The surface that this antibody Fv covered on TsaE, a tRNA threonylcarbamoyladenosine biosynthesis protein from Bacteroidota, was a patchwork of helices and loops. Aromatic and aliphatic side chains lay there among acidic groups, a lysine and a glutamine.

The target sequence: MQIEIKKLETIQPAAREFIDQMGDRTVFAFYGGMGAGKTTFIKAVCKELGVTETVASPTFAIINEYKGGNGEPIYHFDFYRIHKLEEVFDFGYEDYLYSGHTCFIEWPELVEQILPENTVKLSIRETGDGSRIIESIS

The starting antibody: VH: QITLKESGPTLVKPTQTLTLTCTVSGFSLTSYGVNWIRQPPGKALEWLGVIYSKDIKFYNAAFMSRLTITKDNSKNQVVLTMNNMDPVDTATYYCARVGDDTGPYVFGYWGQGTLVTVSS VL: DIQMTQSPSSLSASVGDRVTITCKASQDIYEFLAWYQQKPGKAPKLLIYDASSLQTGVPDRFSGSGYGTDFTFTISSLQPEDIATYFCQQGFTLTPTFGQGTKLEIK

Modelled complex:
Amino acid sequence: MQIEIKKLETIQPAAREFIDQMGDRTVFAFYGGMGAGKTTFIKAVCKELGVTETVASPTFAIINEYKGGNGEPIYHFDFYRIHKLEEVFDFGYEDYLYSGHTCFIEWPELVEQILPENTVKLSIRETGDGSRIIESIS
Amino acid sequence: QITLKESGPTLVKPTQTLTLTCTVSGFSLTSYGVNWIRQPPGKALEWLGVIYSKDIKFYNAAFMSRLTITKDNSKNQVVLTMNNMDPVDTATYYCARVGDDTGPYVFGYWGQGTLVTVSS
Amino acid sequence: DIQMTQSPSSLSASVGDRVTITCKASQDIYEFLAWYQQKPGKAPKLLIYDASSLQTGVPDRFSGSGYGTDFTFTISSLQPEDIATYFCQQGFTLTPTFGQGTKLEIK
Repeated sequence: MQIEIKKLETIQPAAREFIDQMGDRTVFAFYGGMGAGKTTFIKAVCKELGVTETVASPTFAIINEYKGGNGEPIYHFDFYRIHKLEEVFDFGYEDYLYSGHTCFIEWPELVEQILPENTVKLSIRETGDGSRIIESIS
Repeated sequence: QITLKESGPTLVKPTQTLTLTCTVSGFSLTSYGVNWIRQPPGKALEWLGVIYSKDIKFYNAAFMSRLTITKDNSKNQVVLTMNNMDPVDTATYYCARVGDDTGPYVFGYWGQGTLVTVSS
Repeated sequence: DIQMTQSPSSLSASVGDRVTITCKASQDIYEFLAWYQQKPGKAPKLLIYDASSLQTGVPDRFSGSGYGTDFTFTISSLQPEDIATYFCQQGFTLTPTFGQGTKLEIK
């Protein structure tokens, strides 16, 4: 998978392209540093999936749940602020990652060992002209 | 006060099994993992593995065929077992816990360490 | 595994000198870098985490900086009690890895 976002105004077409390429896969892990555009892109994808709620990185709760346009939950994780791995075990991460519902994960590097084997791993990076590239990690 | 203390044999013969016990105080083994880390004389620290809540365990791939980490929450003890010891395994062995706000893989609390010598 | 390359391996300096030690990661670890002090016969002591955050109780003459792959540890004015070996460590992934250390001596 490779998707280019040439400028912010083209993020929704890029989100539609992403959704067309998701297939039956449900767990998507977004690698990249702070300011790479992960949350902005996840918000755009959630909008295309029919989410009408405010989408933002879960700063304290580690996880947010949204309702998609088809009534199914969408789970959004941000592991940046965990202090110990027990926090992840304690909220029951398996119930979400193995639910069969769509999961978007920010900062997956911090919890690599708990990711399902079939997780789609993606990097997002800025190019020299301010565009972003989202691509599969092999 | 948070403390960790390693205990066990200081001399082991080649091929024998090492068993070390980490006794903890000031925190619960149901709330924090305990890591094992060793340091060969004059060499870099090497992370060996960790045991978390409900016996969730992770081992360094380089040692995982020889390592077992277990715990007894009621005794505040974590046990390292390392099979088939070799002279290159001579090191000071530490148990350690993550710091309060340092993130999940940075160690703020250490035991004093115990030197284990492997020789015939 | 992420390799941590530390330099120099040893260093001599005078009391009052500014001391700088560097650490390089084999891949991007963002800010997830820690520095430890280890005195002979003692366990490591955490000084700095997240590249630049000072651990509670650590004197402010110790500092760290860096992001990505290149990190620097500084002692602004060396004190006699700072004789030790200093280690960097990536705290980014489950398998933490450590630099070989820099042995600091007073000349």

Residues labelled heavy or light belong to the antibody, and numbering runs sequentially along each chain. All structures and outcomes were computed, and none was confirmed by experiment.

## Step 1: light Phe92→Asn

Light Phe92, in CDR-L3, rested against target Glu109 and Leu110. With asparagine there, the design scored far below the start. The model could not place this variant reliably, but a small polar amide was probably a poor partner for the target's leucine.

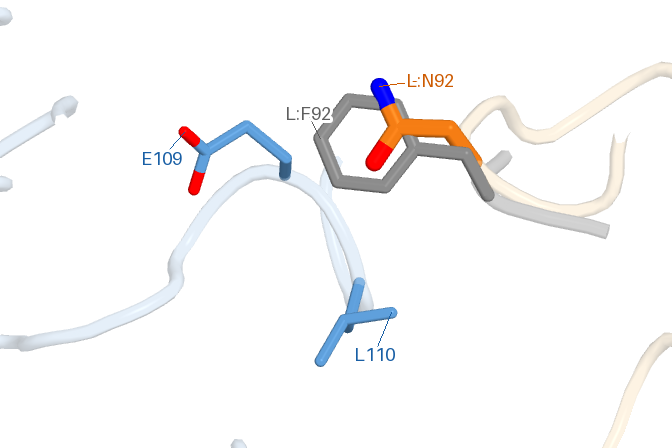
Light Phe92→Asn laid onto the earlier pose, with the old side chain gray, the new one orange, and target Glu109 and Leu110 blue. The close-ups each come from a single predicted structure, whose polar contacts are dashed; only those that persist from model to model count as bonds in the text.

## Step 2: heavy Pro104→Gly

In CDR-H3, heavy Pro104 touched target Ile82 and Lys84. Glycine brought a large predicted loss and left no dependable pose. Removing the ring likely gave up nonpolar contact and loosened the loop.

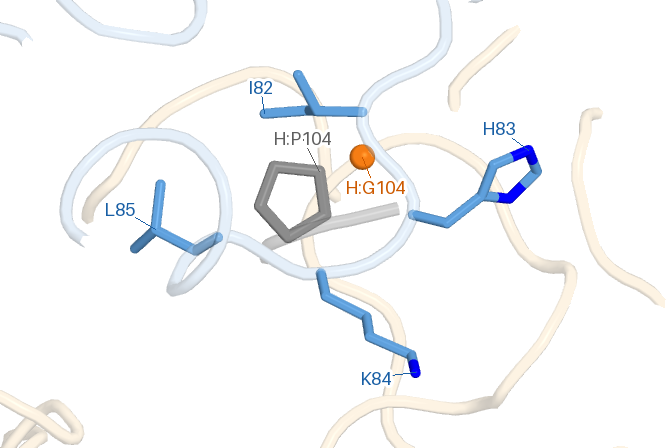
Heavy Pro104→Gly beside target Ile82, His83, Lys84 and Leu85.

## Step 3: heavy Tyr52→Lys + heavy Asp101→Tyr

Heavy Tyr52, in CDR-H2, lay across target Leu85, Glu86 and Phe89, while heavy Asp101, in CDR-H3, only grazed target His83. Predicted binding was weaker than for the start. The pose was uncertain and neither replacement was tested alone, though lysine may have covered that helical patch less well than a flat ring.

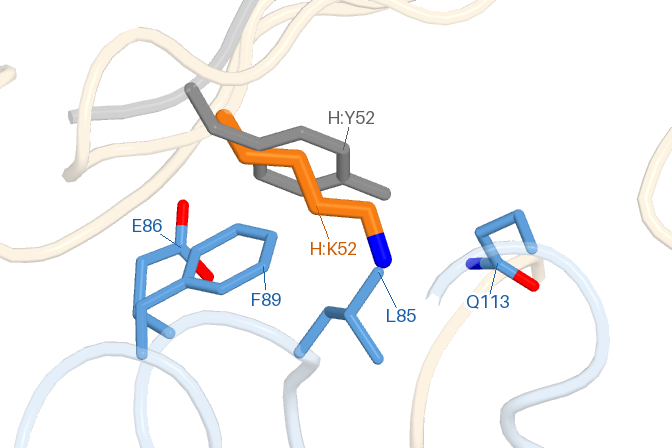
Heavy Tyr52→Lys laid onto the earlier pose, near target Leu85, Glu86 and Phe89.

## Step 4: heavy Asp100→Tyr + light Phe92→His

Heavy Asp100, in CDR-H3, brushed target His83, and light Phe92 leaned on target Glu109 and Leu110. By the model, the variant was far less likely to bind. No trustworthy pose emerged. Histidine's more polar ring may have suited the leucine poorly, but the bulky new tyrosine could also have been responsible.

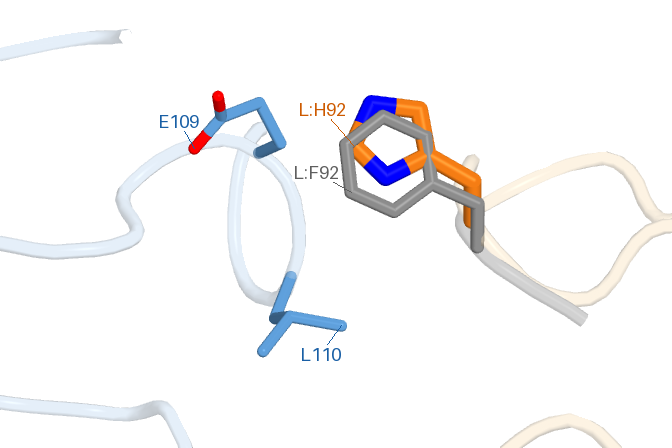
Light Phe92→His laid onto the earlier pose, with target Glu109 and Leu110.

## Step 5: heavy Tyr52→Val + light Phe92→Arg

This step replaced both the heavy-chain ring on target Leu85, Glu86 and Phe89 and the light-chain ring on target Glu109 and Leu110. The result scored below the start, and its placement was unresolved. Valine's shorter reach and arginine's charge beside a leucine were both plausible costs.

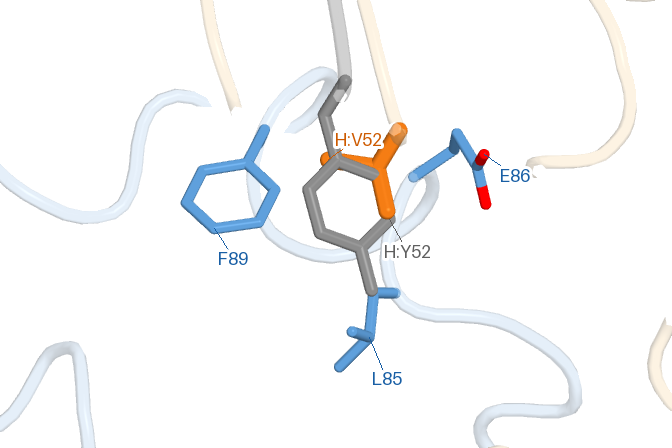
Heavy Tyr52→Val facing target Leu85, Glu86 and Phe89.

## Step 6: heavy Asp100→Glu + light Tyr30→Lys

Heavy Asp100 sat at the fringe near target His83, whereas light Tyr30, in CDR-L1, covered target Gly32, Gly33 and Trp107. The pair produced a large predicted loss, with no reliable geometry to inspect. Glycines expose backbone that a ring can lie against, so losing the tyrosine was the likelier cause, although it was not isolated.

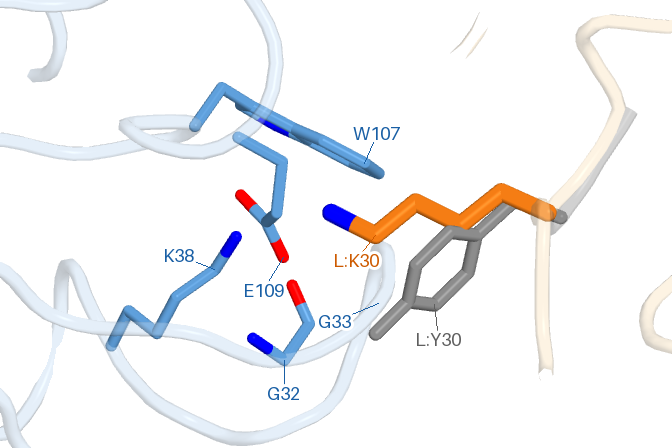
Light Tyr30→Lys laid onto the earlier pose, near target Gly32, Gly33, Trp107 and Glu109.

## Step 7: heavy Ser31→Glu + heavy Gly33→Glu

These CDR-H1 residues hydrogen-bonded through their backbones, heavy Ser31 to target Lys84 and heavy Gly33 to target Glu86. The variant was expected to be a much weaker binder, so the start remained the running best. Its pose was unsettled. The added acids may have repelled target Glu86, or a side chain in place of glycine may have crowded the backbone contact.

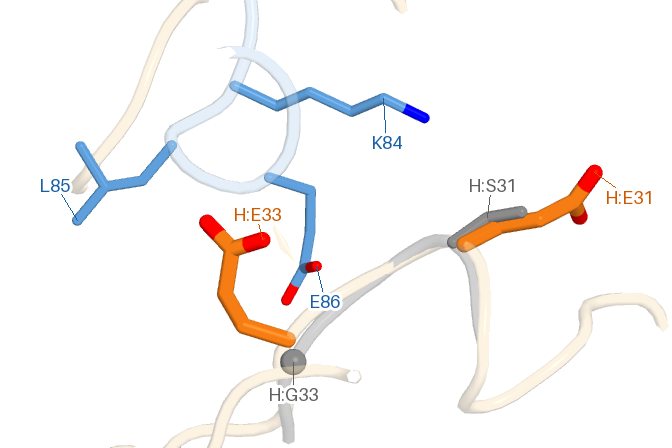
Heavy Ser31→Glu + heavy Gly33→Glu beside target Lys84, Leu85 and Glu86.

## Step 8: heavy Tyr32→Asp + heavy Pro104→Met

Heavy Tyr32, in CDR-H1, lay against target Lys84, and heavy Pro104 met both that lysine and target Ile82. Predicted binding was far stronger, and the variant became the running best.

Heavy Asp32 formed a salt bridge with target Lys84. Heavy Met104 reached target Ile82, His83, Lys84, Leu85, Leu110 and Val111, and its backbone hydrogen-bonded to that of His83. Charge pairing and fuller nonpolar packing could each have helped, but their shares could not be separated.

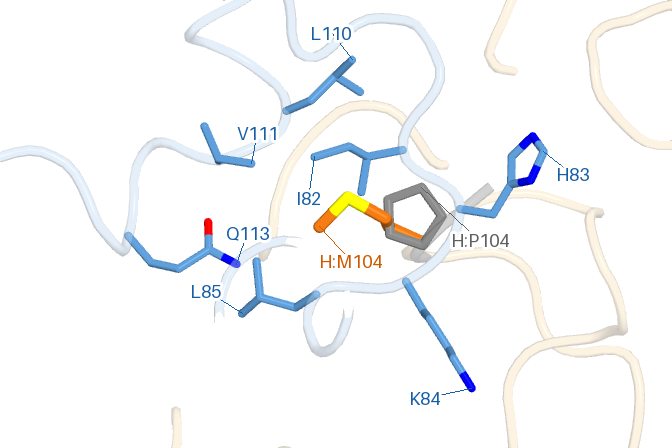
Heavy Pro104→Met among target Ile82, His83, Lys84, Leu85, Leu110 and Val111.

## Step 9: heavy Lys54→Glu + light Phe32→Met

Heavy Lys54, in CDR-H2, touched target Phe89, while light Phe32, in CDR-L1, nestled among target Tyr80, Trp107 and Leu110. This design scored far below the running best and could not be positioned with confidence. Methionine may have fitted the aromatic cluster poorly, and glutamate may have been unwelcome near the acidic target helix.

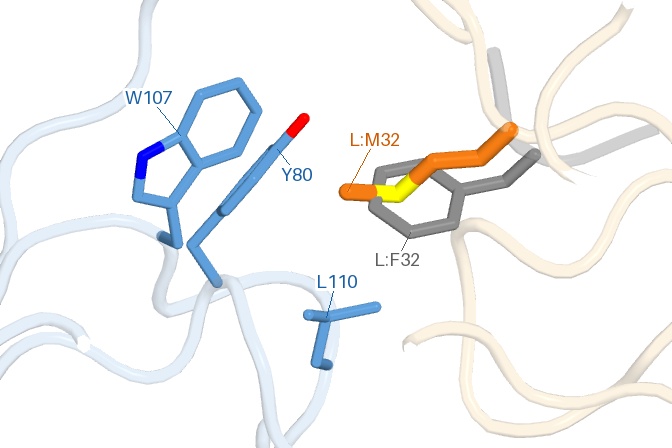
Light Phe32→Met with target Tyr80, Trp107 and Leu110.

## Step 10: light Phe92→Leu

In the running best, light Phe92 contacted target Trp107 as well as Glu109 and Leu110. Leucine gave a predicted gain and was carried forward.

It kept the contacts with target Glu109 and Leu110. Nearby, light Tyr30 exchanged a hydrogen bond to the backbone of target Gly33 for packing and a hydrogen bond with Glu109. Heavy Lys54 left target Phe89 for a salt bridge with Asp90, and heavy Met104 lost touch with target Val111. Set beside the asparagine, histidine and arginine variants, this suggested that the position needed hydrophobic character more than a ring.

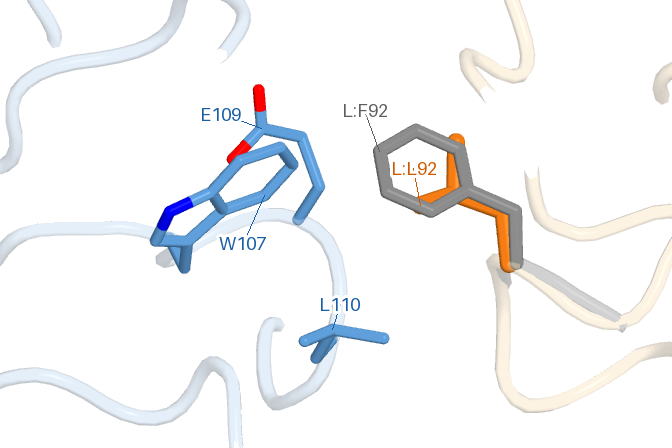
Light Phe92→Leu next to target Trp107, Glu109 and Leu110.

## Step 11: heavy Ser31→Asn + heavy Asp32→His

Both residues engaged target Lys84, heavy Ser31 by a backbone hydrogen bond and heavy Asp32 by its salt bridge. The model rated the variant less likely to bind than the running best. Heavy Asn31 preserved the backbone bond, but heavy His32 merely rested on the lysine, which pointed to the missing charge pair as the probable cost.

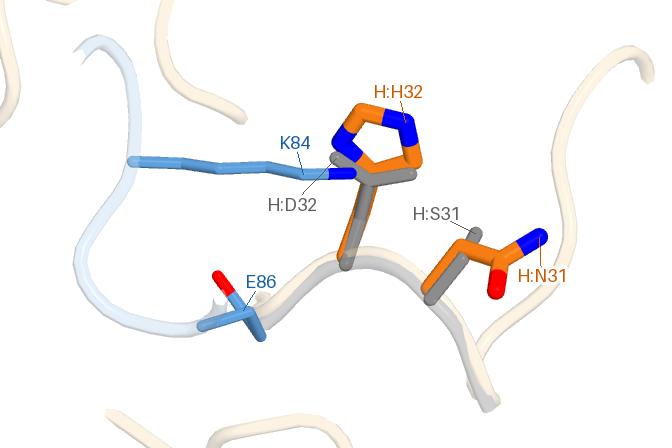
Heavy Ser31→Asn + heavy Asp32→His near target Lys84 and Glu86.

## Step 12: heavy Phe58→Gln

Heavy Phe58, in CDR-H2, pressed against target Gln113. Predicted binding became much weaker with glutamine, which hardly reached that residue.

Heavy Tyr52 and Ser53 gained hydrogen bonds to target Gln113 and Glu86, respectively. However, heavy Lys54 gave up target Asp90 for Phe89, and light Tyr30 lost its hold on target Glu109. The ring may have steadied the wider interface in a way the new hydrogen bonds could not.

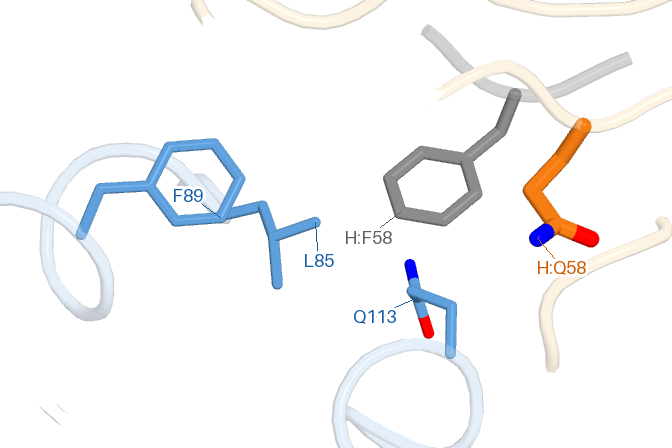
Heavy Phe58→Gln with target Leu85, Phe89 and Gln113.

## Step 13: heavy Met104→Ile

Heavy Met104 lay among target Ile82, His83, Lys84, Leu85 and Leu110. The isoleucine variant scored above the running best and took its place.

Isoleucine retained those partners except Leu85, and light Glu31 stopped packing against target Tyr80 while keeping its hydrogen bond. The contacts alone did not explain the gain. Perhaps the stiffer, branched side chain had less freedom to lose on settling into the site.

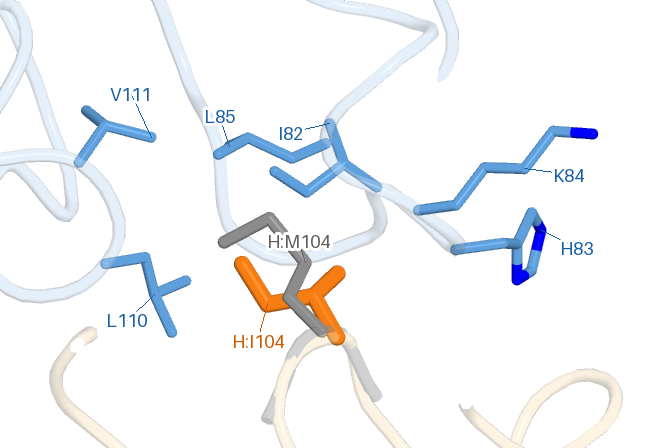
Heavy Met104→Ile among target Ile82, His83, Lys84, Leu85 and Leu110.

## Step 14: heavy Ser53→Asn

Heavy Ser53, in CDR-H2, touched target Glu86 and hydrogen-bonded to it through the backbone. With asparagine, predicted binding was essentially unchanged, and the replacement was not kept.

Heavy Asn53 still touched target Glu86 but hydrogen-bonded to Asp90 instead, and heavy Phe58 gained contact with target Phe89. Meanwhile, heavy Lys54 lost its salt bridge, and heavy Asp32 came close to the like charge of target Glu86. These shifts apparently cancelled out.

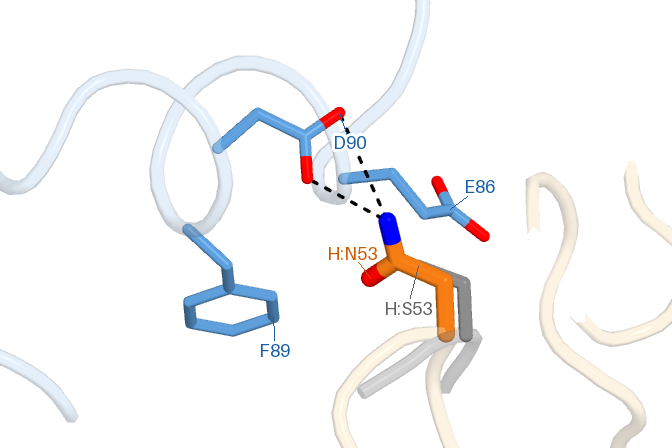
Heavy Ser53→Asn beside target Glu86, Phe89 and Asp90.

The best design overall came from step 13 and scored far above the start. It carried heavy Tyr32→Asp + heavy Pro104→Ile + light Phe92→Leu.

Its sequence: VH: QITLKESGPTLVKPTQTLTLTCTVSGFSLTSDGVNWIRQPPGKALEWLGVIYSKDIKFYNAAFMSRLTITKDNSKNQVVLTMNNMDPVDTATYYCARVGDDTGIYVFGYWGQGTLVTVSS VL: DIQMTQSPSSLSASVGDRVTITCKASQDIYEFLAWYQQKPGKAPKLLIYDASSLQTGVPDRFSGSGYGTDFTFTISSLQPEDIATYFCQQGLTLTPTFGQGTKLEIK

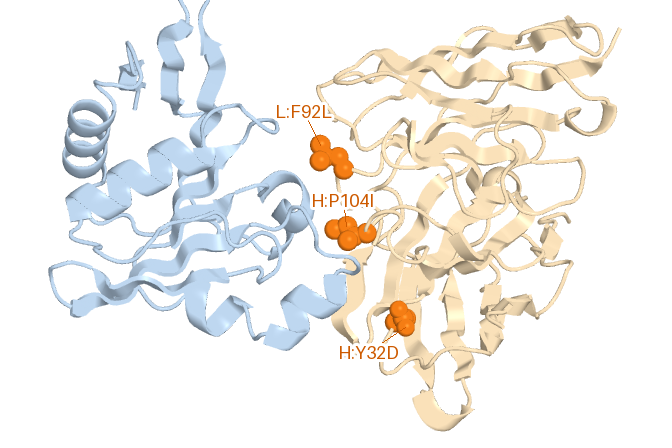
The whole final complex, with the target pale blue, the antibody pale orange and the side chains that differ from the start as orange spheres.

Against this surface, the predictions favored aliphatic side chains around target Leu110: isoleucine at heavy 104, which also met the target loop from Ile82 to Lys84, and leucine at light 92. They favored designs that kept aromatic rings at heavy 52 on target Leu85 and Phe89, at heavy 58 on target Gln113, and at light 30 and 32 around target Trp107. Of these rings, only heavy 58 was tested alone.

The preferred polar contacts were an acid at heavy 32 for target Lys84, a lysine at heavy 54 for target Asp90, and backbone hydrogen bonds from small residues at heavy 31 and 33. Heavy Tyr105, never varied, hydrogen-bonded to target Gln113 and the backbone of Leu110. The predictions argued against glycine at heavy 104, glutamates at heavy 31 and 33 together, and polar or charged side chains in place of the rings that covered the target.